# Side-chain changes in a minibinder directed at a DUF982 protein

The target was a DUF982 domain-containing protein from Rhizobiaceae, and the sequence used may represent a single domain of it.

Target sequence: MSKWKTPVELTLDSTNHQTVHGPYAAAMLLMISWPTQNGKERERAERMCLKAVNERIDAADAREAFLSAIEEAGLTLESRGTDPLAA

The site lay mainly on helices and adjoining loops, and was faced by a minibinder of 69 residues with three helices.

Starting binder sequence: PRGLSLAERKRRFRRIAKEMAGSYIASKQAAGANLTAEDVRRKREQLDRHIAEIQADPELFEEMDEILD

Predicted complex (target, then binder):
Amino acid sequence: MSKWKTPVELTLDSTNHQTVHGPYAAAMLLMISWPTQNGKERERAERMCLKAVNERIDAADAREAFLSAIEEAGLTLESRGTDPLAA
Amino acid sequence: PRGLSLAERKRRFRRIAKEMAGSYIASKQAAGANLTAEDVRRKREQLDRHIAEIQADPELFEEMDEILD
């Protein structure tokens, strides 16, 4: 249960396109490849994604936190984003 | 408690974080990512700085350490 039904597609810098399939990959991007420092949404997303990896929370809640961190960093989403019909 | 000092918990947290990042980077390389040695070094440096920021904030460190425990 460590995967998202709808992956998150984003561009990190210029040509660095990433397809993120779950909270583990999201946590790694936040920790080792993130373009901003000291962001509140970045920190929250790290905690939420790691909690989801440990199955302590719903992976969908971690996905929402990751999207907020992307918005905070000003990064470009490439996909359709959230698909509520897949619920 | 469990017998781990604060210093021991900080070392364990750093070790776990570095192992996760190392496994992730290796996985991306095996999948064909074009990561140079310089790219890997920069990612590890970012991790080192980020770990230091976490460990310098006692409340944040306790939350993150508990999550990775």

On the target, Tyr24, Met28, Met31, Ile32 and Leu50 offered nonpolar surface, while Arg42, Glu46, Arg47, Lys51 and Arg56 supplied charge. All structures and binding effects described here were model predictions, and experiments might show otherwise. Each design was made from, and compared with, the best binder so far, called the template.

## Q46R and I67E

Binder Gln46, in helix 2, lay against target Ile32 and Ser33 and hydrogen-bonded to the backbone of Ser33 and Trp34. Binder Ile67, in helix 3, touched target Arg47, Leu50 and Lys51 and made a backbone hydrogen bond with Asn54. Changing them to arginine and glutamate left predicted binding about the same, and the template was kept. Arg46 retained only Ile32, while Glu67 lost Arg47 but added a hydrogen bond to Asn54 and a salt bridge with Arg56. Gains and losses may have cancelled.

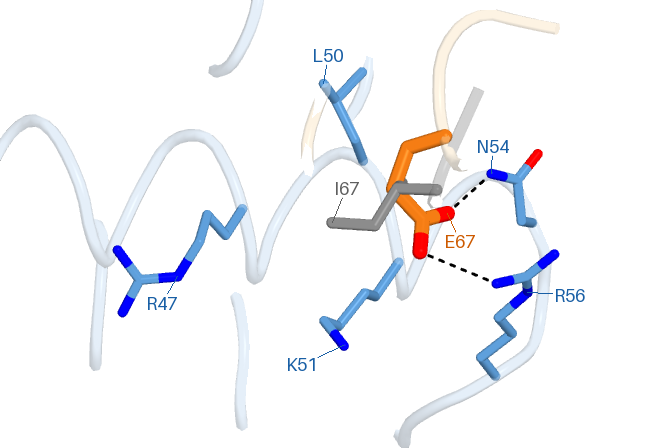
I67E, with the old side chain in gray, the new one in orange, and target Arg47, Leu50, Lys51, Asn54 and Arg56 in blue. In every panel, a dashed line is a polar contact in that particular model; the text follows the consensus of the predictions, so the two can differ.

## K43M

Lys43 of binder helix 2, which rested on target Ile32 and hydrogen-bonded to Ser33, became methionine. The modelled interface improved, and this design became the template. Met43 kept the Ile32 contact without the hydrogen bond, suggesting that an uncharged, flexible side chain suited this nonpolar spot better than lysine, whose charge is costly to shield from water.

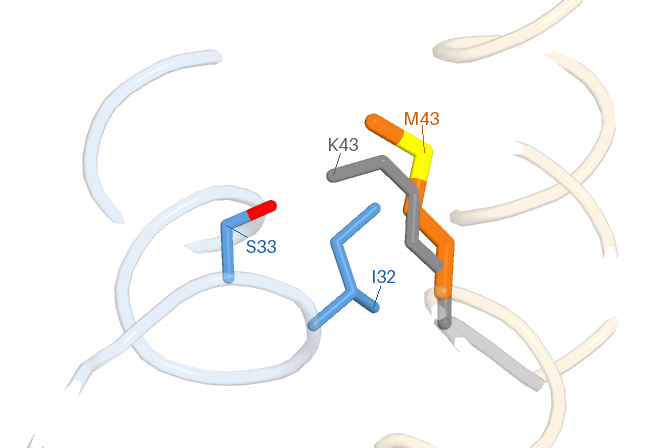
K43M beside target Ile32 and Ser33.

## A17L and A33Q

Two binder alanines without stable target contacts, Ala17 in helix 1 and Ala33 in a loop, became leucine and glutamine. The design was predicted to bind better, and both changes were carried forward. Leu17 reached target Met31, whereas Gln33 stayed out of contact. Binder Ile25 and Leu47 lost their respective contacts with target Ile32 and Met31. Leucine's added nonpolar packing was the likelier cause of the gain, although neither change was tested alone.

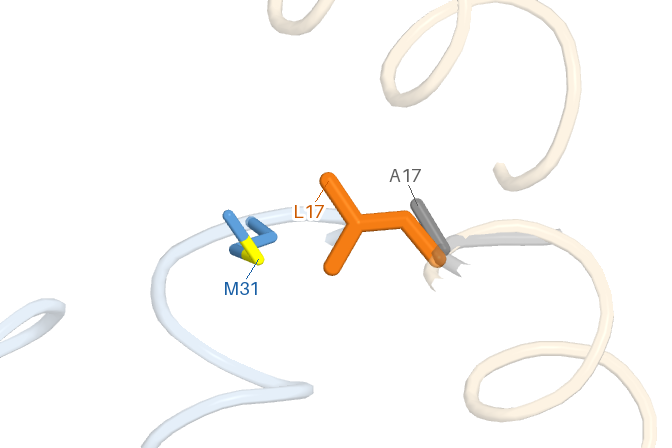
A17L beside target Met31.

## R44E

Binder Arg44, in helix 2, had no lasting contact with the target and was changed to glutamate. The charge reversal was computed to be roughly neutral and was not adopted. Glu44 found no partner either, which probably explained the indifference.

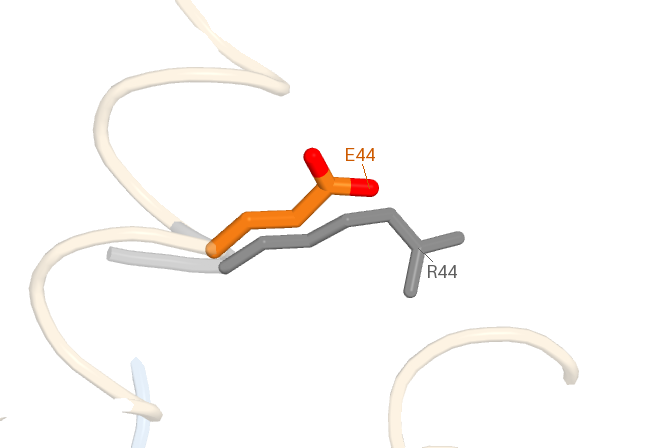
R44E, with no target residue near enough to be drawn.

## M20A and L68E

In the template, Met20 of helix 1 lay against target Tyr24, Met28 and Leu50, with a backbone hydrogen bond to that tyrosine, and Leu68 of helix 3 also touched Leu50. With alanine and glutamate in their places, the modelled interface deteriorated sharply, and the design was discarded. Ala20 still touched Tyr24 and Met28 but lost the hydrogen bond and Leu50, and Glu68 made no stable contact. Withdrawing two nonpolar side chains from Leu50 plausibly outweighed new packing elsewhere.

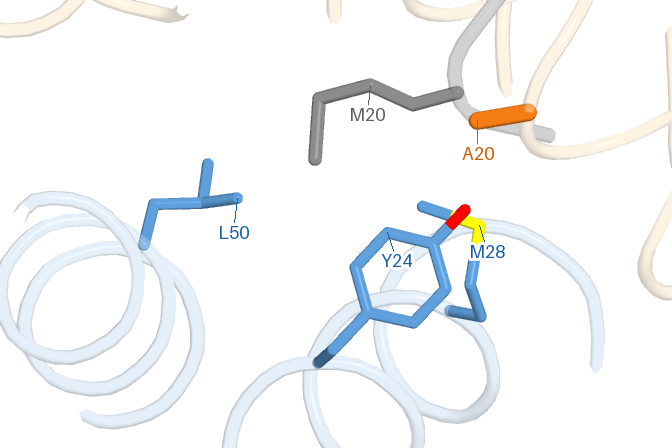
M20A with target Tyr24, Met28 and Leu50.

## Y24M and K28T

The binder's own Tyr24, in helix 1, covered target Ala25, Met28 and Ile32, while binder Lys28 hydrogen-bonded to Gln18 on a target strand. Their replacement by methionine and threonine was computed to be unfavorable, so the template stood. Met24 reached only Met28, and Thr28 lost Gln18. The cost could have come from losing the broad aromatic ring, the long hydrogen-bond donor, or both.

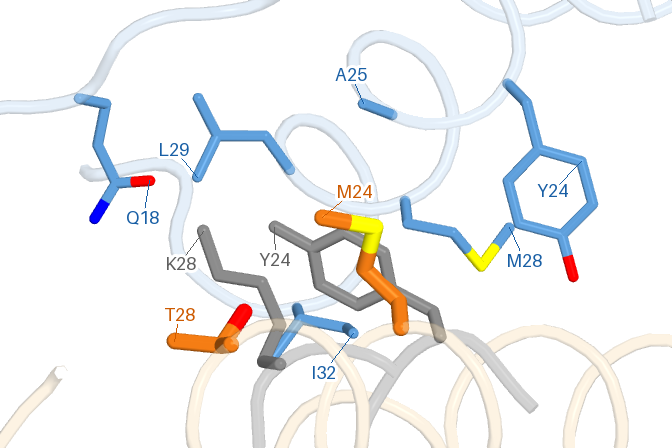
Y24M and K28T with target Gln18, Tyr24, Ala25, Met28, Leu29 and Ile32.

## M20I and E63W

Isoleucine replaced binder Met20, which touched target Tyr24, Met28 and Leu50, and tryptophan replaced Glu63 of helix 3, which formed a salt bridge with target Arg47. This design was predicted to bind far worse and was set aside. Ile20 lost Leu50 and the backbone hydrogen bond, while Trp63 lay against Arg47 and Lys51 without pairing charges. A shorter, branched side chain may have lacked methionine's reach, though the bulky tryptophan could also have contributed.

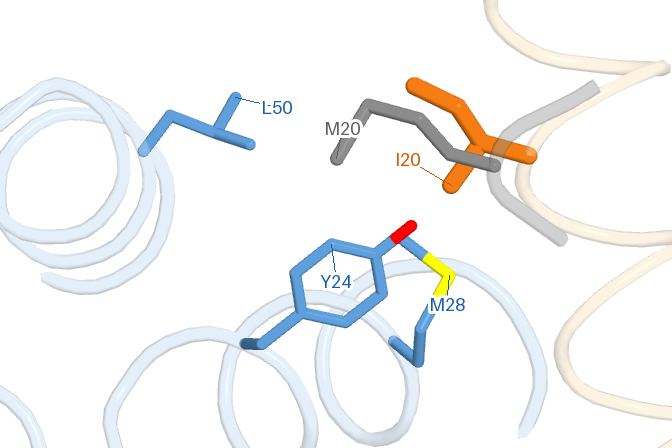
M20I with target Tyr24, Met28 and Leu50.

## E63I

Binder Glu63, the salt-bridge partner of target Arg47, was next changed alone, to isoleucine. Predicted binding hardly moved, and the template was retained. Ile63 only grazed Arg47, so the salt bridge appeared dispensable, perhaps because water competes well for surface charges. Its loss was therefore unlikely to explain the preceding result.

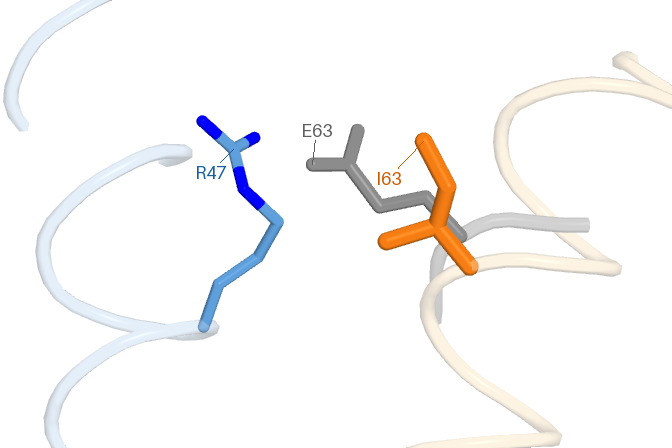
E63I beside target Arg47.

## A21R and E66R

Arginine replaced both binder Ala21, in helix 1, which lightly touched target Met28 and Ile32, and binder Glu66, in helix 3, which held target Arg56 through a salt bridge and a backbone hydrogen bond. The modelled interface deteriorated, and neither change was kept. Arg21 only brushed Met28, and Arg66 preserved just the backbone bond. Binder Gln46 also lost its hydrogen bond to target Trp34. Positive charge may have been unwelcome near Arg56, beside the nonpolar patch, or in both places.

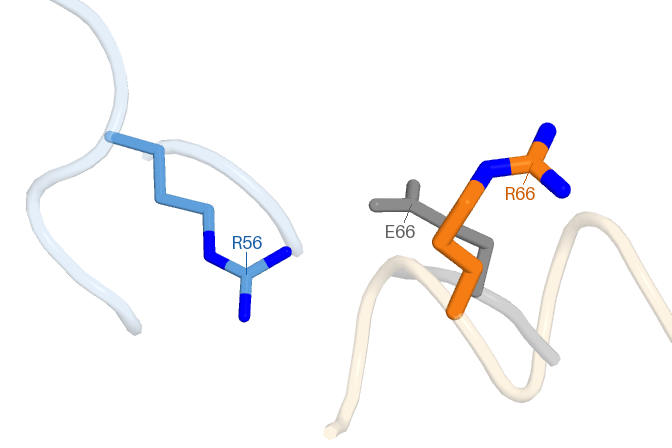
E66R beside target Arg56.

## M20R and L60I

Binder Met20, seated on target Tyr24, Met28 and Leu50, became arginine, and Leu60 of helix 3, in marginal contact with target Glu43 and Arg47, became isoleucine. The pair was computed to be unfavorable and was dropped. Arg20 kept Tyr24, Met28 and the backbone hydrogen bond but not Leu50, and Ile60 had no stable contact. Every replacement of Met20 thus lost Leu50, a plausible common cause, although each came with a second change.

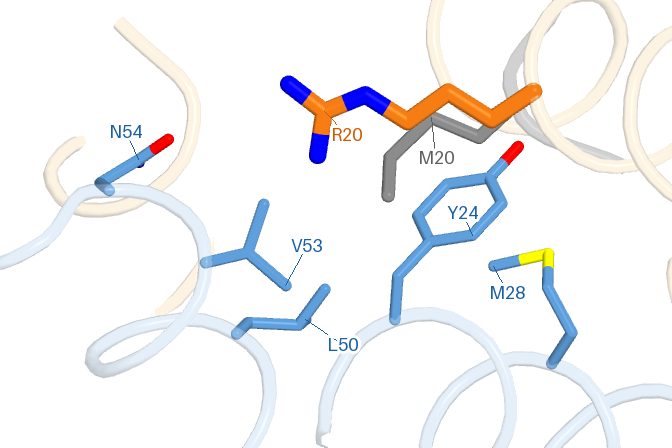
M20R with target Tyr24, Met28, Leu50, Val53 and Asn54.

## I54Y

Ile54, in binder helix 2, made no consistent target contact before it was changed to tyrosine. The design was predicted to bind worse, leaving the template in place. Tyr54 gained a hydrogen bond to target Glu46, while binder Gln46 lost its packing against target Ser33. These contacts did not clearly explain the decline.

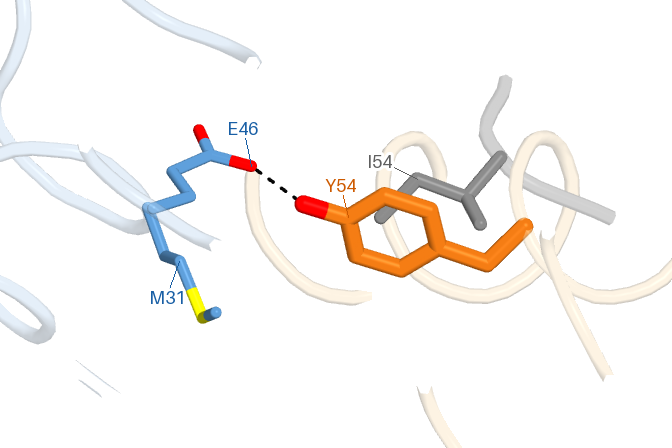
I54Y with target Met31 and Glu46.

## E63N

Asparagine was substituted for binder Glu63, which lay against target Arg47 and paired with its charge. The modelled interface was about as good as before, and glutamate stayed. Asn63 scarcely reached Arg47, agreeing with E63I that this pairing probably added little.

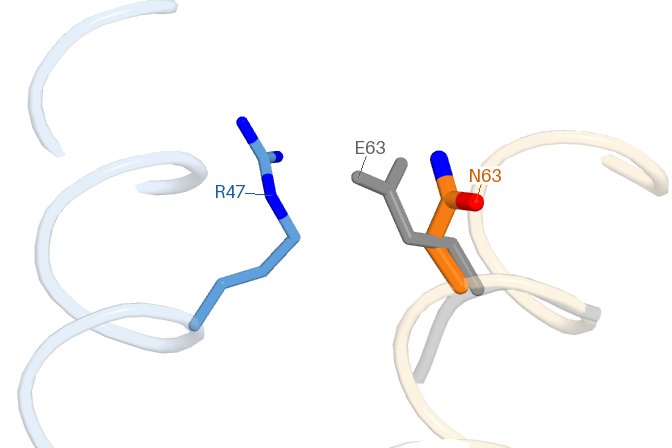
E63N beside target Arg47.

## H50R

Binder His50, in helix 2, touched target Met31 and Glu46 and hydrogen-bonded to the latter. Changing it to arginine was computed to be favorable, and the design became the template. Arg50 remained against Met31 and formed a salt bridge with Glu46. Histidine is mostly uncharged at neutral pH, so a full positive charge probably complemented the glutamate better, enough to offset the nearby like charge of target Arg42.

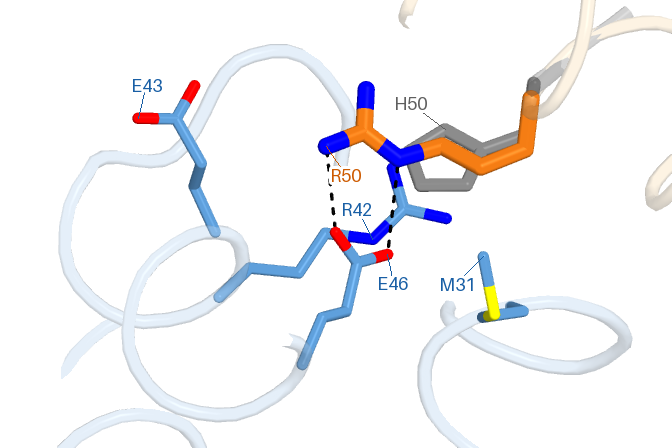
H50R with target Met31, Arg42, Glu43 and Glu46.

## K28Q and D65E

Binder Lys28, hydrogen-bonded to target Gln18, became glutamine, and Asp65 of helix 3, which had no stable partner, became glutamate. Predicted binding was essentially unchanged, and the template stood. Gln28 made only glancing contact with Gln18, and Glu65 remained free. The hydrogen bond seemed to matter little, which pointed toward the binder's tyrosine as the larger loss in the Y24M and K28T design.

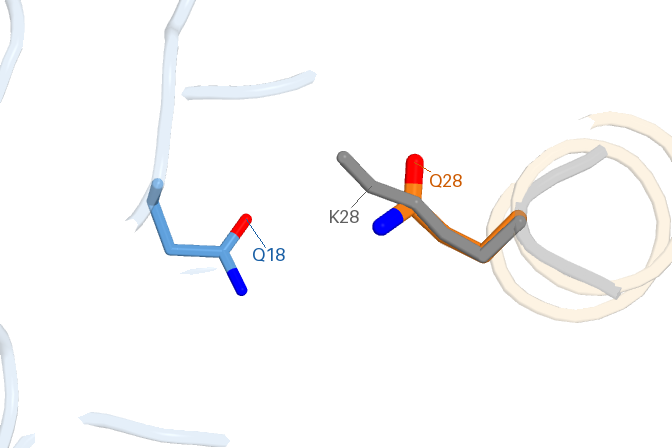
K28Q beside target Gln18.

## I25L and L68I

Binder Ile25, in helix 1, which skimmed target Ile32, and binder Leu68, which rested on target Leu50, were exchanged for their isomers. The changes were computed to be about neutral and were not retained. Leu25 still skimmed Ile32, and Ile68 only brushed Leu50 and Asn54. Looser packing at position 68 was apparently tolerated, at least with a nonpolar residue.

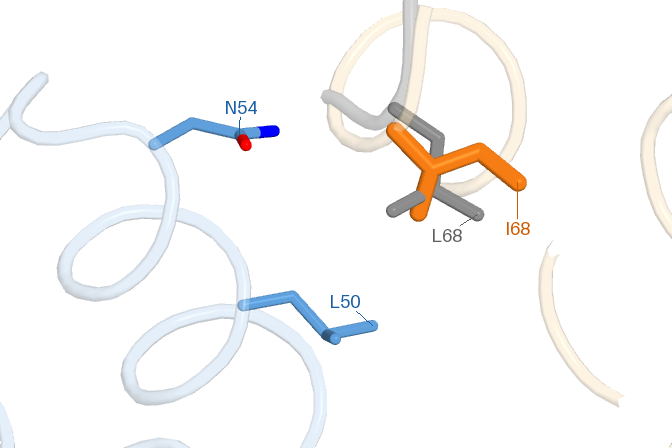
L68I with target Leu50 and Asn54.

## Y24S and R50F

Serine replaced binder Tyr24, which covered target Ala25, Met28 and Ile32, and phenylalanine replaced binder Arg50, which touched target Met31 and paired with Glu46. The design was predicted to bind far worse and was rejected. It could not be placed reliably on the target, so its contacts were unknown. Removing an aromatic anchor and a salt bridge together may have undermined both helices' hold, but their shares could not be separated.

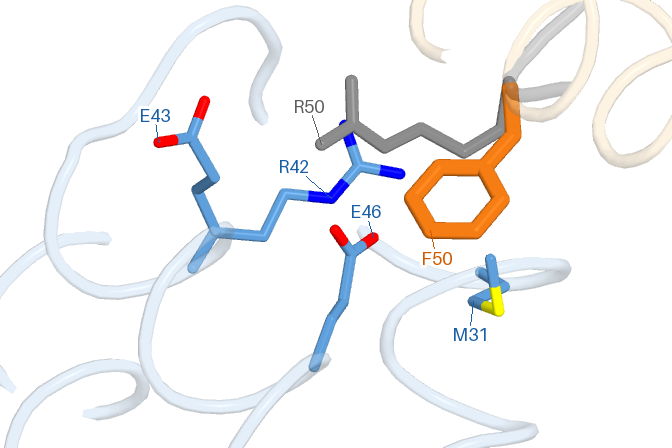
R50F, with the variant laid onto the template's pose, near target Met31, Arg42, Glu43 and Glu46.

## D69E

The binder's C-terminal Asp69, in faint contact with target Arg56, was lengthened to glutamate. The modelled interface neither improved nor deteriorated appreciably, and aspartate was kept. Glu69 touched Arg56 just as faintly, as might be expected of a conservative change at a chain end.

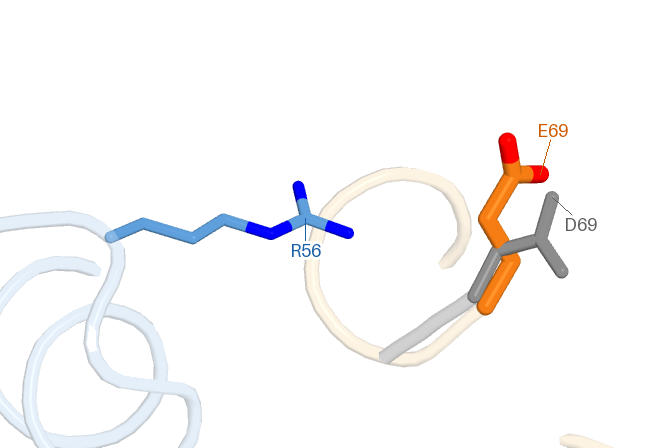
D69E beside target Arg56.

## Q46A and L60G

Binder Gln46, which touched target Ile32 and Ser33 and bonded to the backbone of Ser33 and Trp34, was shortened to alanine. Binder Leu60, which in this template lay against target Glu43 and Arg47, became glycine. The design was predicted to bind about equally well and did not replace the template. Ala46 kept only Ile32, and Gly60 lost contact. New interactions may have compensated, since binder Met64 reached target Leu50 and binder Asp69 made a backbone hydrogen bond with target Arg56.

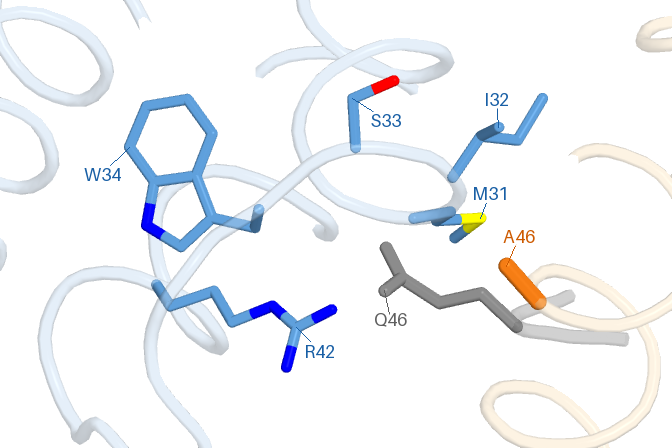
Q46A with target Met31, Ile32, Ser33, Trp34 and Arg42.

## The design combining A17L, A33Q, K43M and H50R

The best design carried these four changes and was predicted to bind far better than the starting binder, with a confidently modelled interface.

Final binder sequence: PRGLSLAERKRRFRRILKEMAGSYIASKQAAGQNLTAEDVRRMREQLDRRIAEIQADPELFEEMDEILD

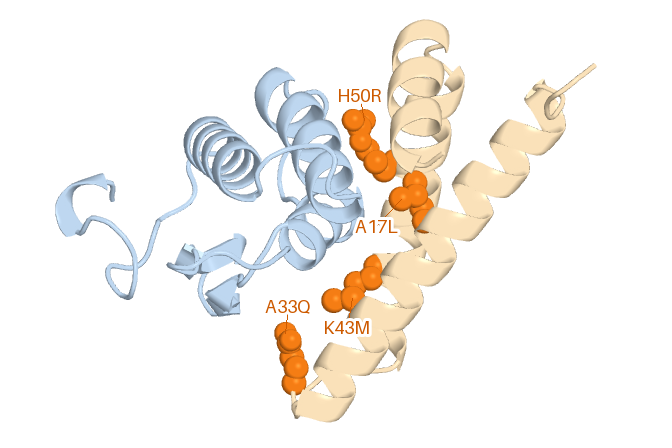
The final complex, with the target in pale blue, the binder in pale orange, and the side chains changed by A17L, A33Q, K43M and H50R as orange spheres.

The predictions favored broad nonpolar coverage of the target's helices. On the binder, this meant a long, unbranched methionine at position 20 spanning target Tyr24, Met28 and Leu50, an aromatic ring at 24 over Ala25, Met28 and Ile32, leucine at 17 against Met31, and methionine at 43 against Ile32. Of these, only position 43 was tested in isolation. The clearest polar preference was for arginine at binder position 50, opposite target Glu46. Binder positions 28, 46, 60, 63 and 67 also met the target, but each accepted a substitution in a design with little predicted change.

The predictions disfavored designs that replaced binder Met20 or Tyr24, placed arginine at both 21 and 66, or introduced tyrosine at 54. Overall, they favored preserving and extending the nonpolar packing, with a positive charge beside target Glu46, over simply accumulating hydrogen bonds.